The target is a PilZ domain-containing protein from unclassified Elusimicrobiota.

Target sequence: MNLNSADSYIPAEIKTSLDLPPLWGRLGSLSPGEAELVSHFELPRGKVIALSFQLGRSAFEEIRARIKKVLRDEDGYYNYSLVFLDPAQAELLRAAIAGTLPPSV

Starting minibinder sequence: GEPLKVSLEEQEEVMRELKRIVERLAREAGINSEVFIYLEPKEGTISVAINGKNYIFEIKPSDFNLESLRRMAERIIEAAKKLRQ

Computed backbone of the complex, before any changes:
């Protein structure tokens, strides 16, 4: 799902370690296995992070993801391509994403 | 909205405090929800996701300070309280 319009932003909390305060970002896209994350905070490729966000009426906490690609745009934002690591979490996301789509009928 | 020209350090300070204020007001109001916040400096907007809703506000550069953001947090929690009822 495309999340780059201002009325469809999904704020996300980014945990990088147990002992550090969480960072923030927003989702640029979301699917059961992958996401795009936009943030001002620099994170290295290959790092495992925990994402928390609200999708519809569901709250998702500490969804484990690995950073596969990092691109810094012209405005200084970091654009991360993420792969979700836990298949059970991915399946929960699949159900929630389907529930947020308008009926096709 | 109007772009914000604030340092990342100032953004971190202000947004961390805003999240803390929203969390405190939510607890005082009996709203049991995680709070997720995002600042878009390019558009001059702040998004606050709480209790199944996402509240999006435009903020002028002159209003990017803790006093103005505290008033915003109060408005968000008042709106969230009405939805609970």
């Amino acid at each position: 799902m495309n999340l780059n319009s201002a009325d469809s932003y999904i704020p996300a909390e980014i945990k990088t370690s147990l002992d550090l305060p969480p960072l923030w970002g927003r989702l640029g896209s979301l699917s059961p296995g992958e996401a795009e994350l936009v943030s001002h905070f620099e994170l290295p490729r290959g790092k495992v992070i925990a994402l928390s966000f609200q999708l519809g009426r569901s709250a998702f906490e500490e969804i484990r993801a690995r950073i596969k690609k990092v691109l810094r745009d012209e405005d200084g934002y970091y654009n991360y391509s993420l792969v979700f690591l836990d298949p059970a979490q991915a399946e929960l996301l699949r159900a929630a994403i389907a529930g947020t789509l308008p009926p096709s009928v | 909205g109007e772009p914000l020209k604030v340092s990342l350090e100032e953004q971190e300070e202000v947004m961390r405090e805003l999240k803390r204020i929203v969390e405190r007001l939510a607890r005082e109001a009996g709203i049991n929800s995680e709070v997720f916040i995002y600042l878009e400096p390019k558009e001059g907007t702040i998004s606050v996701a709480i209790n199944g809703k996402n509240y999006i506000f435009e903020i002028k550069p002159s209003d990017f300070n803790l006093e103005s953001l505290r008033r915003m947090a109060e408005r968000i929690i008042e709106a969230a309280k009405k939805l609970r009822q």

All structures and changes in binding here are computed predictions, not measurements.

## Variant 1

Can Y38H with N51T be regarded as beneficial for engaging the target?

No, the pair is predicted to be highly detrimental. In the parent (the best design so far), strand residue Tyr38 lies against target Tyr9, Pro11, Trp24, Gly25 and Arg26, hydrogen-bonding to the last. Binder loop residue Asn51 only grazes target Gln54. The variant cannot be placed reliably. Histidine may be too small to replace tyrosine, though neither swap is isolated.

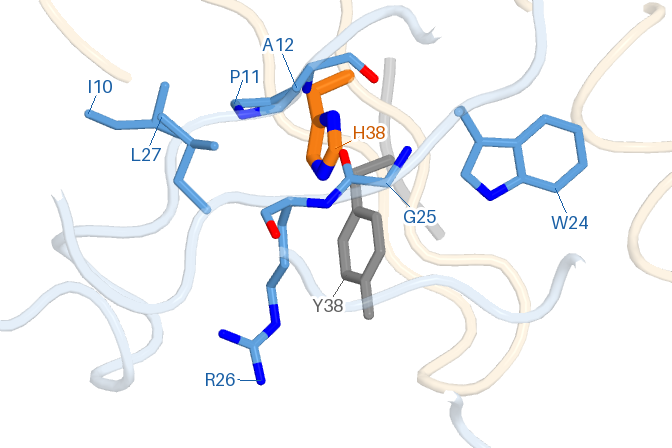
Y38H laid onto the parent's pose near target Pro11, Trp24 and Arg26, with the old side chain gray, the new one orange and target residues blue. Each close-up shows one of several predicted models, with close polar atoms joined by dashes; the text counts only contacts that most of the models share.

## Variant 2

Should F36K with P41I be considered a downgrade from the parent?

Yes, a steep predicted downgrade, with no dependable binding arrangement. The parent's strand residue Phe36 covers target Pro11, Glu13, Ser52, Phe53 and Gln54, while its loop residue Pro41 meets target His40. Burying a charge where the ring sat is probably costly, and losing proline may loosen the loop.

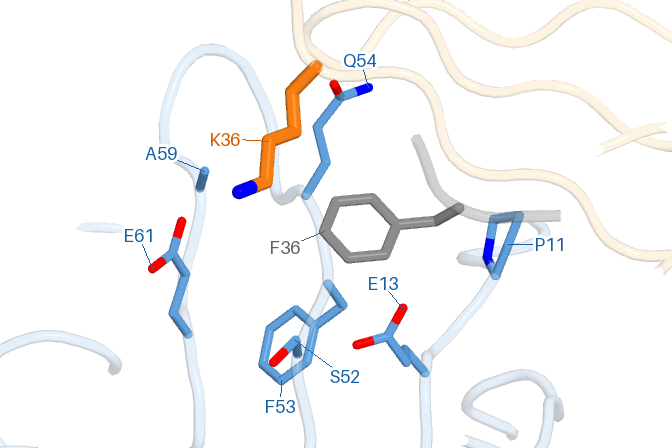
F36K laid onto the parent's pose near target Pro11, Ser52, Phe53 and Gln54.

## Variant 3

Before M15V goes on an order sheet, does it hurt binding?

Yes, predicted binding suffers. Both side chains reach target Trp24 from the binder's first helix, and binder Lys42 even gains a backbone hydrogen bond to target Tyr77. The contacts do not explain the loss, but short, branched valine may cover the ring less well.

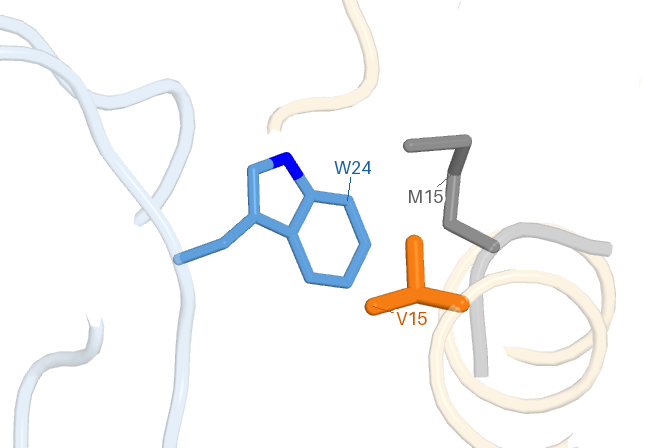
M15V beside target Trp24.

## Variant 4

In which direction do E12D and L39S shift affinity?

Sharply downward, by prediction, and the variant's placement is uncertain. The parent's helix residue Glu12 rests on target Trp24 and Phe41, whereas its strand residue Leu39 hardly reaches that tryptophan. Aspartate may fall short, or serine may weaken the binder's own fold.

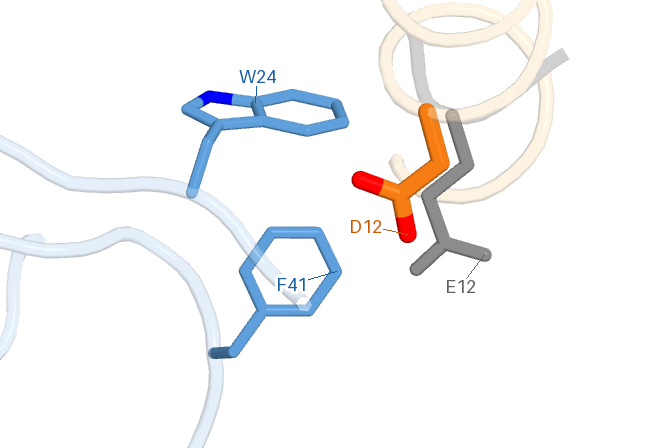
E12D laid onto the parent's pose beside target Trp24 and Phe41.

## Variant 5

Are F36L and A49G tolerated without loss of affinity?

No, predicted affinity is lost. Binder Leu36 keeps target Ser52, Phe53 and Gln54 but gives up Pro11 and Glu13. On the binder's second strand, Gly49 only skims target Pro11 and Gln54, where alanine sat snugly. Binder Asn54 picks up target Pro11, but binder Lys53 loses its backbone hydrogen bond to target Gln54. Two smaller residues plausibly leave this patch underfilled.

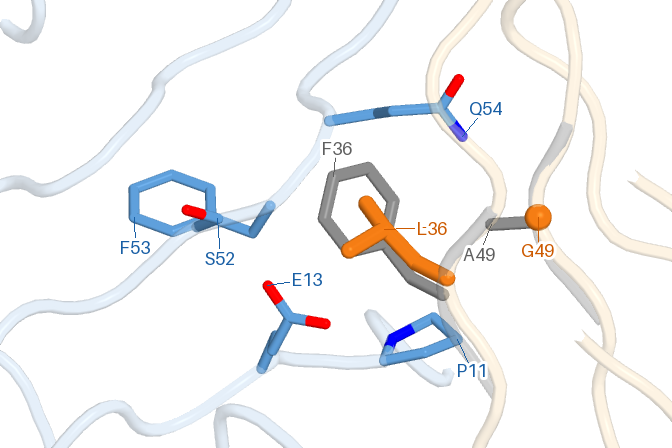
F36L and A49G near target Pro11, Glu13, Phe53 and Gln54.

## Variant 6

How do F36N and A49L alter the interaction with the target?

The modelled interaction is greatly diminished, and no convincing complex emerges. Binder Phe36 and Ala49 both lean on target Pro11 and Gln54 in the parent. Asparagine removes a broad nonpolar face, and leucine may crowd the space beside it. Either could be responsible.

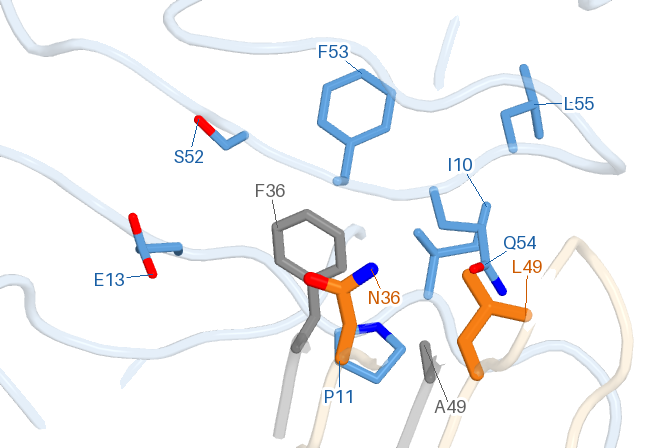
F36N and A49L laid onto the parent's pose near target Pro11, Phe53 and Gln54.

## Variant 7

Does engagement of the target benefit from E12V with P41W?

No, the predicted effect is severely detrimental. The parent's Glu12 touches target Trp24 and Phe41, and its Pro41 touches target His40, but the variant has no trustworthy placement. Valine suits helices poorly, and bulky tryptophan may not fit the proline's site.

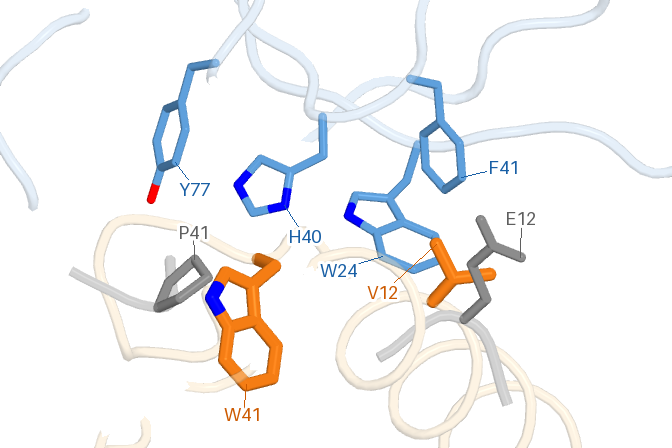
E12V and P41W laid onto the parent's pose near target Trp24, His40 and Phe41.

## Variant 8

We would like to know whether K42E is a downgrade from the parent. Is it?

Yes, a large one in the prediction, leaving no reliable complex. Binder loop residue Lys42 lies against target Asp75 and forms a salt bridge with it. Reversing the charge probably turns that attraction into repulsion.

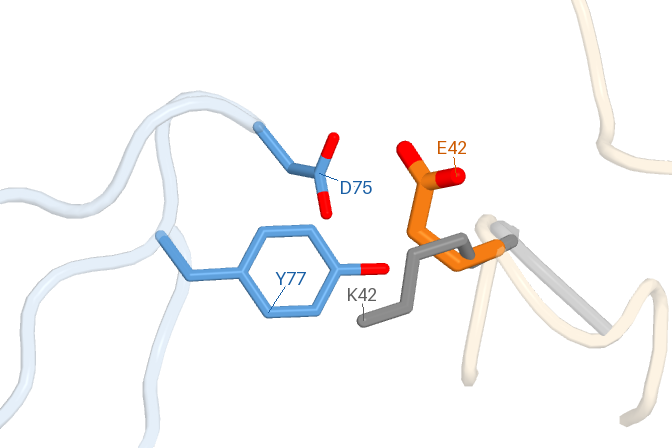
K42E laid onto the parent's pose near target Asp75 and Tyr77.

## Variant 9

Would ordering L39F with N51D mean sacrificing binding?

No, the pair is predicted to help, and this becomes the parent. Binder position 39 has only marginal contact with target Trp24 either way. Where binder Asn51 merely brushed target Gln54, Asp51 makes a backbone hydrogen bond to it and a salt bridge to target Arg57. That charge pairing is a plausible cause, although the swaps are not separated.

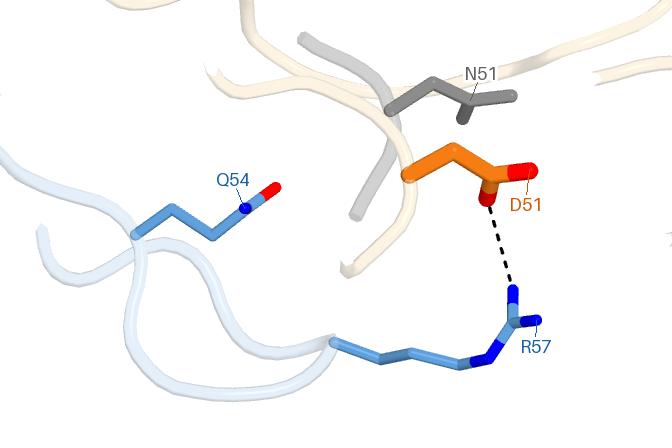
N51D beside target Gln54 and Arg57.

## Variant 10

Which way does affinity move with M15L and D51Q?

Downward, as computed. Binder Leu15 still meets target Trp24, and binder Lys42 gains a backbone hydrogen bond to target Tyr77. However, the binder's neutral Gln51 loses both the bond to target Gln54 and the bridge to Arg57. This fits a preference for negative charge there, though M15L may contribute.

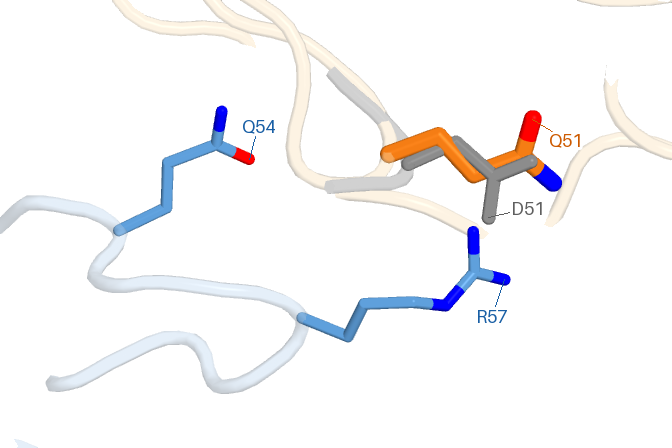
D51Q beside target Gln54 and Arg57.

## Variant 11

Is E34K tolerated without loss of affinity?

Yes, predicted affinity even improves, and the swap is carried forward. Binder loop position 34 lies against target Ala59 and Glu61 before and after, but lysine replaces a like-charge encounter with a salt bridge to Glu61. That probably explains the gain. Elsewhere, binder Ile56 gains contact with target Asp7, and binder Gln11 eases off target Trp24.

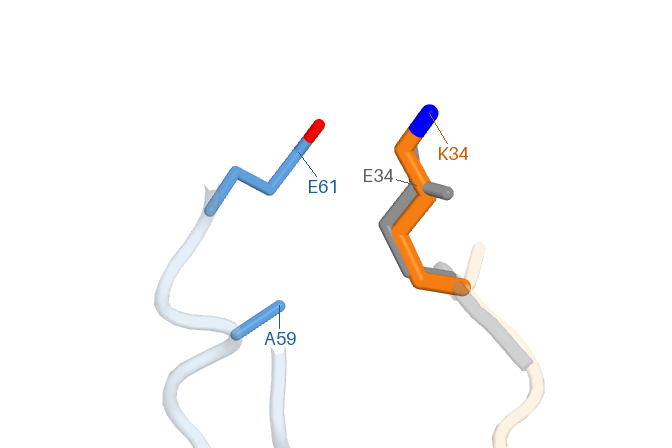
E34K beside target Ala59 and Glu61.

## Variant 12

What do F39L and I50F do to the interaction?

They enhance it in the prediction, and both pass into the parent. Binder position 39 returns to leucine, and neither residue there holds a consistent target contact. Binder strand position 50 keeps its backbone hydrogen bond to target Gln54. These contacts leave the gain unexplained, though phenylalanine might brace the strand within the binder.

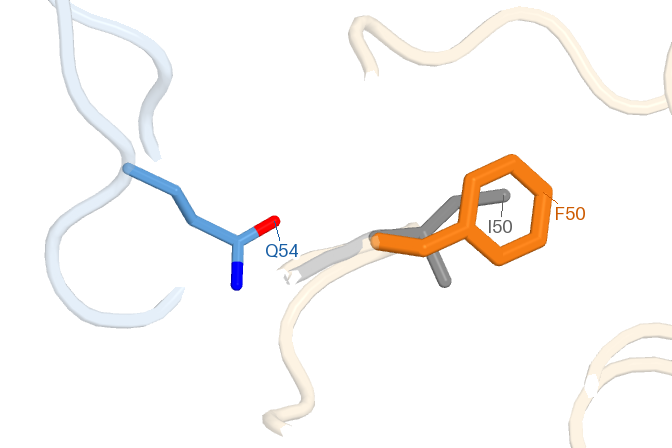
I50F beside target Gln54.

## Variant 13

Can Q11G with K34Y be counted as beneficial?

No, it is predicted to be detrimental. Binder Tyr34 still meets target Ala59 and Glu61, but offers the glutamate a hydrogen bond instead of a salt bridge. Binder helix residue Gln11 only grazed target Trp24 and His40, and glycine grazes just Trp24. The lost charge or a floppier helix could account for the decline.

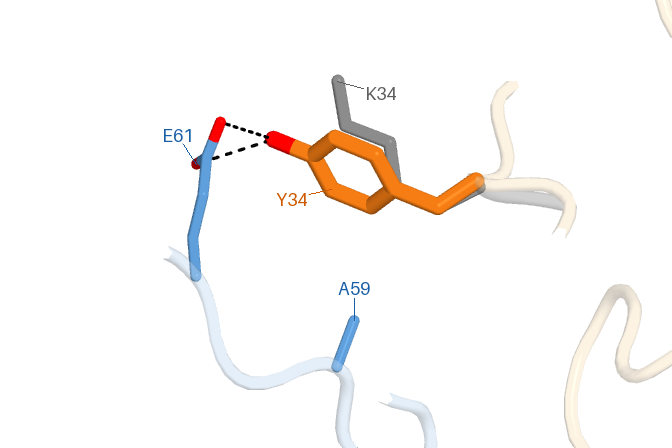
K34Y beside target Ala59 and Glu61.

## Variant 14

Is E12A with I56F a step down from the parent?

No, it is essentially a lateral move in predicted binding, and the parent stays. Binder Ala12 touches target Trp24 as glutamate did, while position 56, on the binder's third strand, trades target Asp7 for Ala6. Unless the effects cancel, neither original side chain seems essential.

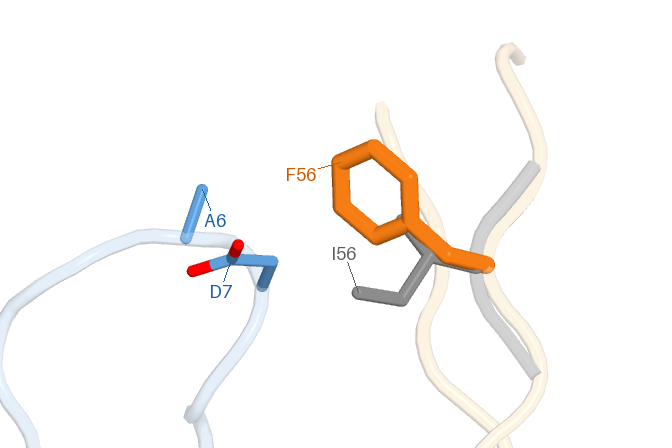
I56F near target Ala6 and Asp7.

## Variant 15

Before A49F with N54E is ordered, should we expect it to hurt binding?

Yes, predicted binding suffers badly, and the binder finds no clear seat. The parent's Ala49 fits against target Pro11 and Gln54, and its third-strand Asn54 hydrogen-bonds to the backbone of target Tyr9. Phenylalanine probably overfills the first site, while glutamate lacks asparagine's hydrogen-bond donor.

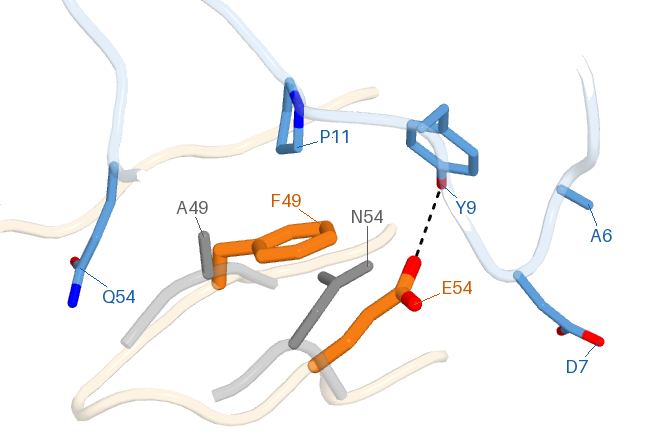
A49F and N54E laid onto the parent's pose near target Tyr9, Pro11 and Gln54.

## Variant 16

In which direction do E12Y and K34F push affinity?

Downward: affinity is expected to drop. Binder Tyr12 keeps target Trp24 and adds a hydrogen bond to the backbone of target Pro22. Binder Phe34 still touches target Ala59 and Glu61 but has no salt bridge, and binder Phe50 loses its backbone bond to target Gln54. The losses apparently outweigh the new bond.

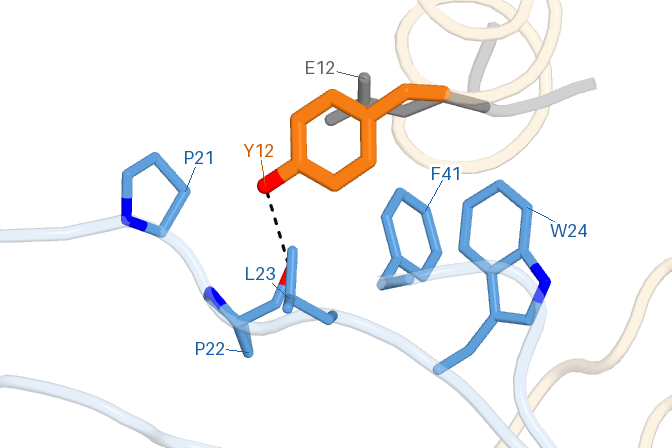
E12Y near target Pro22, Trp24 and Phe41.

## Variant 17

Can the binder tolerate Y38E and keep its affinity?

No, predicted affinity falls steeply. Binder Glu38 retains target Pro11, Trp24, Gly25 and Arg26, adds a salt bridge to that arginine, and hydrogen-bonds to target Tyr9 instead of resting against it. Binder Gln11, Leu39 and Lys42 also gain contacts. Yet binder Leu8, Phe36 and Glu40 lose their packing against target His40, Pro11 and Tyr9, respectively. New polar bonds seem unable to replace the ring's broad fit.

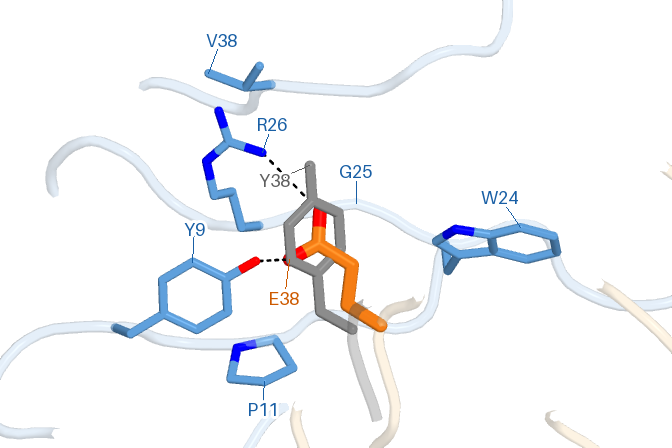
Y38E among target Tyr9, Pro11, Trp24 and Arg26.

## Variant 18

How do A49N and N54V change the interaction?

The computed interaction is diminished. Binder Asn49 keeps alanine's contacts and adds hydrogen bonds to target Gln54, but binder Val54 loses the bond to the backbone of target Tyr9. Binder Lys34 and Tyr38 lose packing against target Glu61 and Tyr9, respectively, and binder Phe50 loses its backbone bond to target Gln54. The pair may shift how the binder's sheet sits.

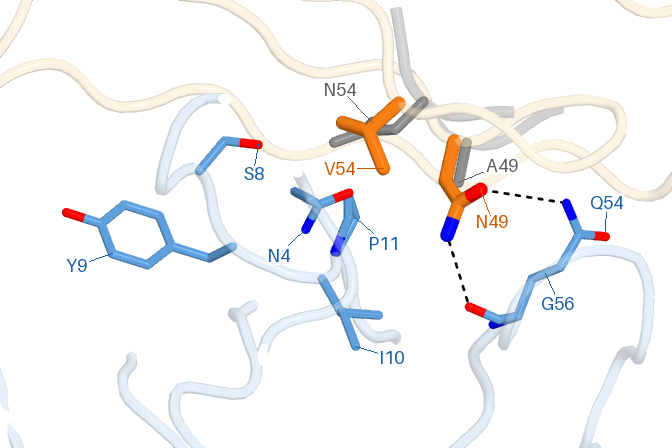
A49N and N54V near target Tyr9, Pro11 and Gln54.

## What the target favors

The best design is variant 12, which differs from the start by E34K, I50F and N51D and is predicted to bind far better.

Final sequence: GEPLKVSLEEQEEVMRELKRIVERLAREAGINSKVFIYLEPKEGTISVAFDGKNYIFEIKPSDFNLESLRRMAERIIEAAKKLRQ

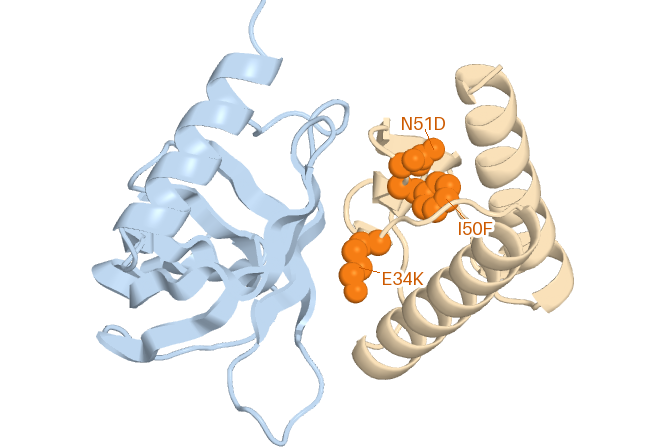
The final complex, with the target pale blue, the binder pale orange and side chains that differ from the start as orange spheres.

The predictions favor aromatic rings at binder positions 36 and 38, covering the target around Pro11, Phe53 and Trp24. The evidence is most direct for Tyr38. Nearby, paired swaps suggest keeping a small alanine at 49 and a hydrogen-bonding asparagine at 54. Binder residues 50 to 53 hold target Gln54 through backbone hydrogen bonds. Phe50 and Asp51 each arrive in a favorable pair, although the aspartate's bridge to target Arg57 is not seen in the final model. On the binder's helix, methionine at 15 is preferred to valine against target Trp24.

The predictions also favor complementary charges: binder Lys34 facing target Glu61, and binder Lys42 facing target Asp75. Binder Lys19 and Glu40 form bridges to target Glu13 and Arg26, respectively, but no variant tests them. The changes to avoid are acids at binder positions 34 and 42, smaller or charged replacements for the two rings, and probably bulk at 49 or the loss of Pro41.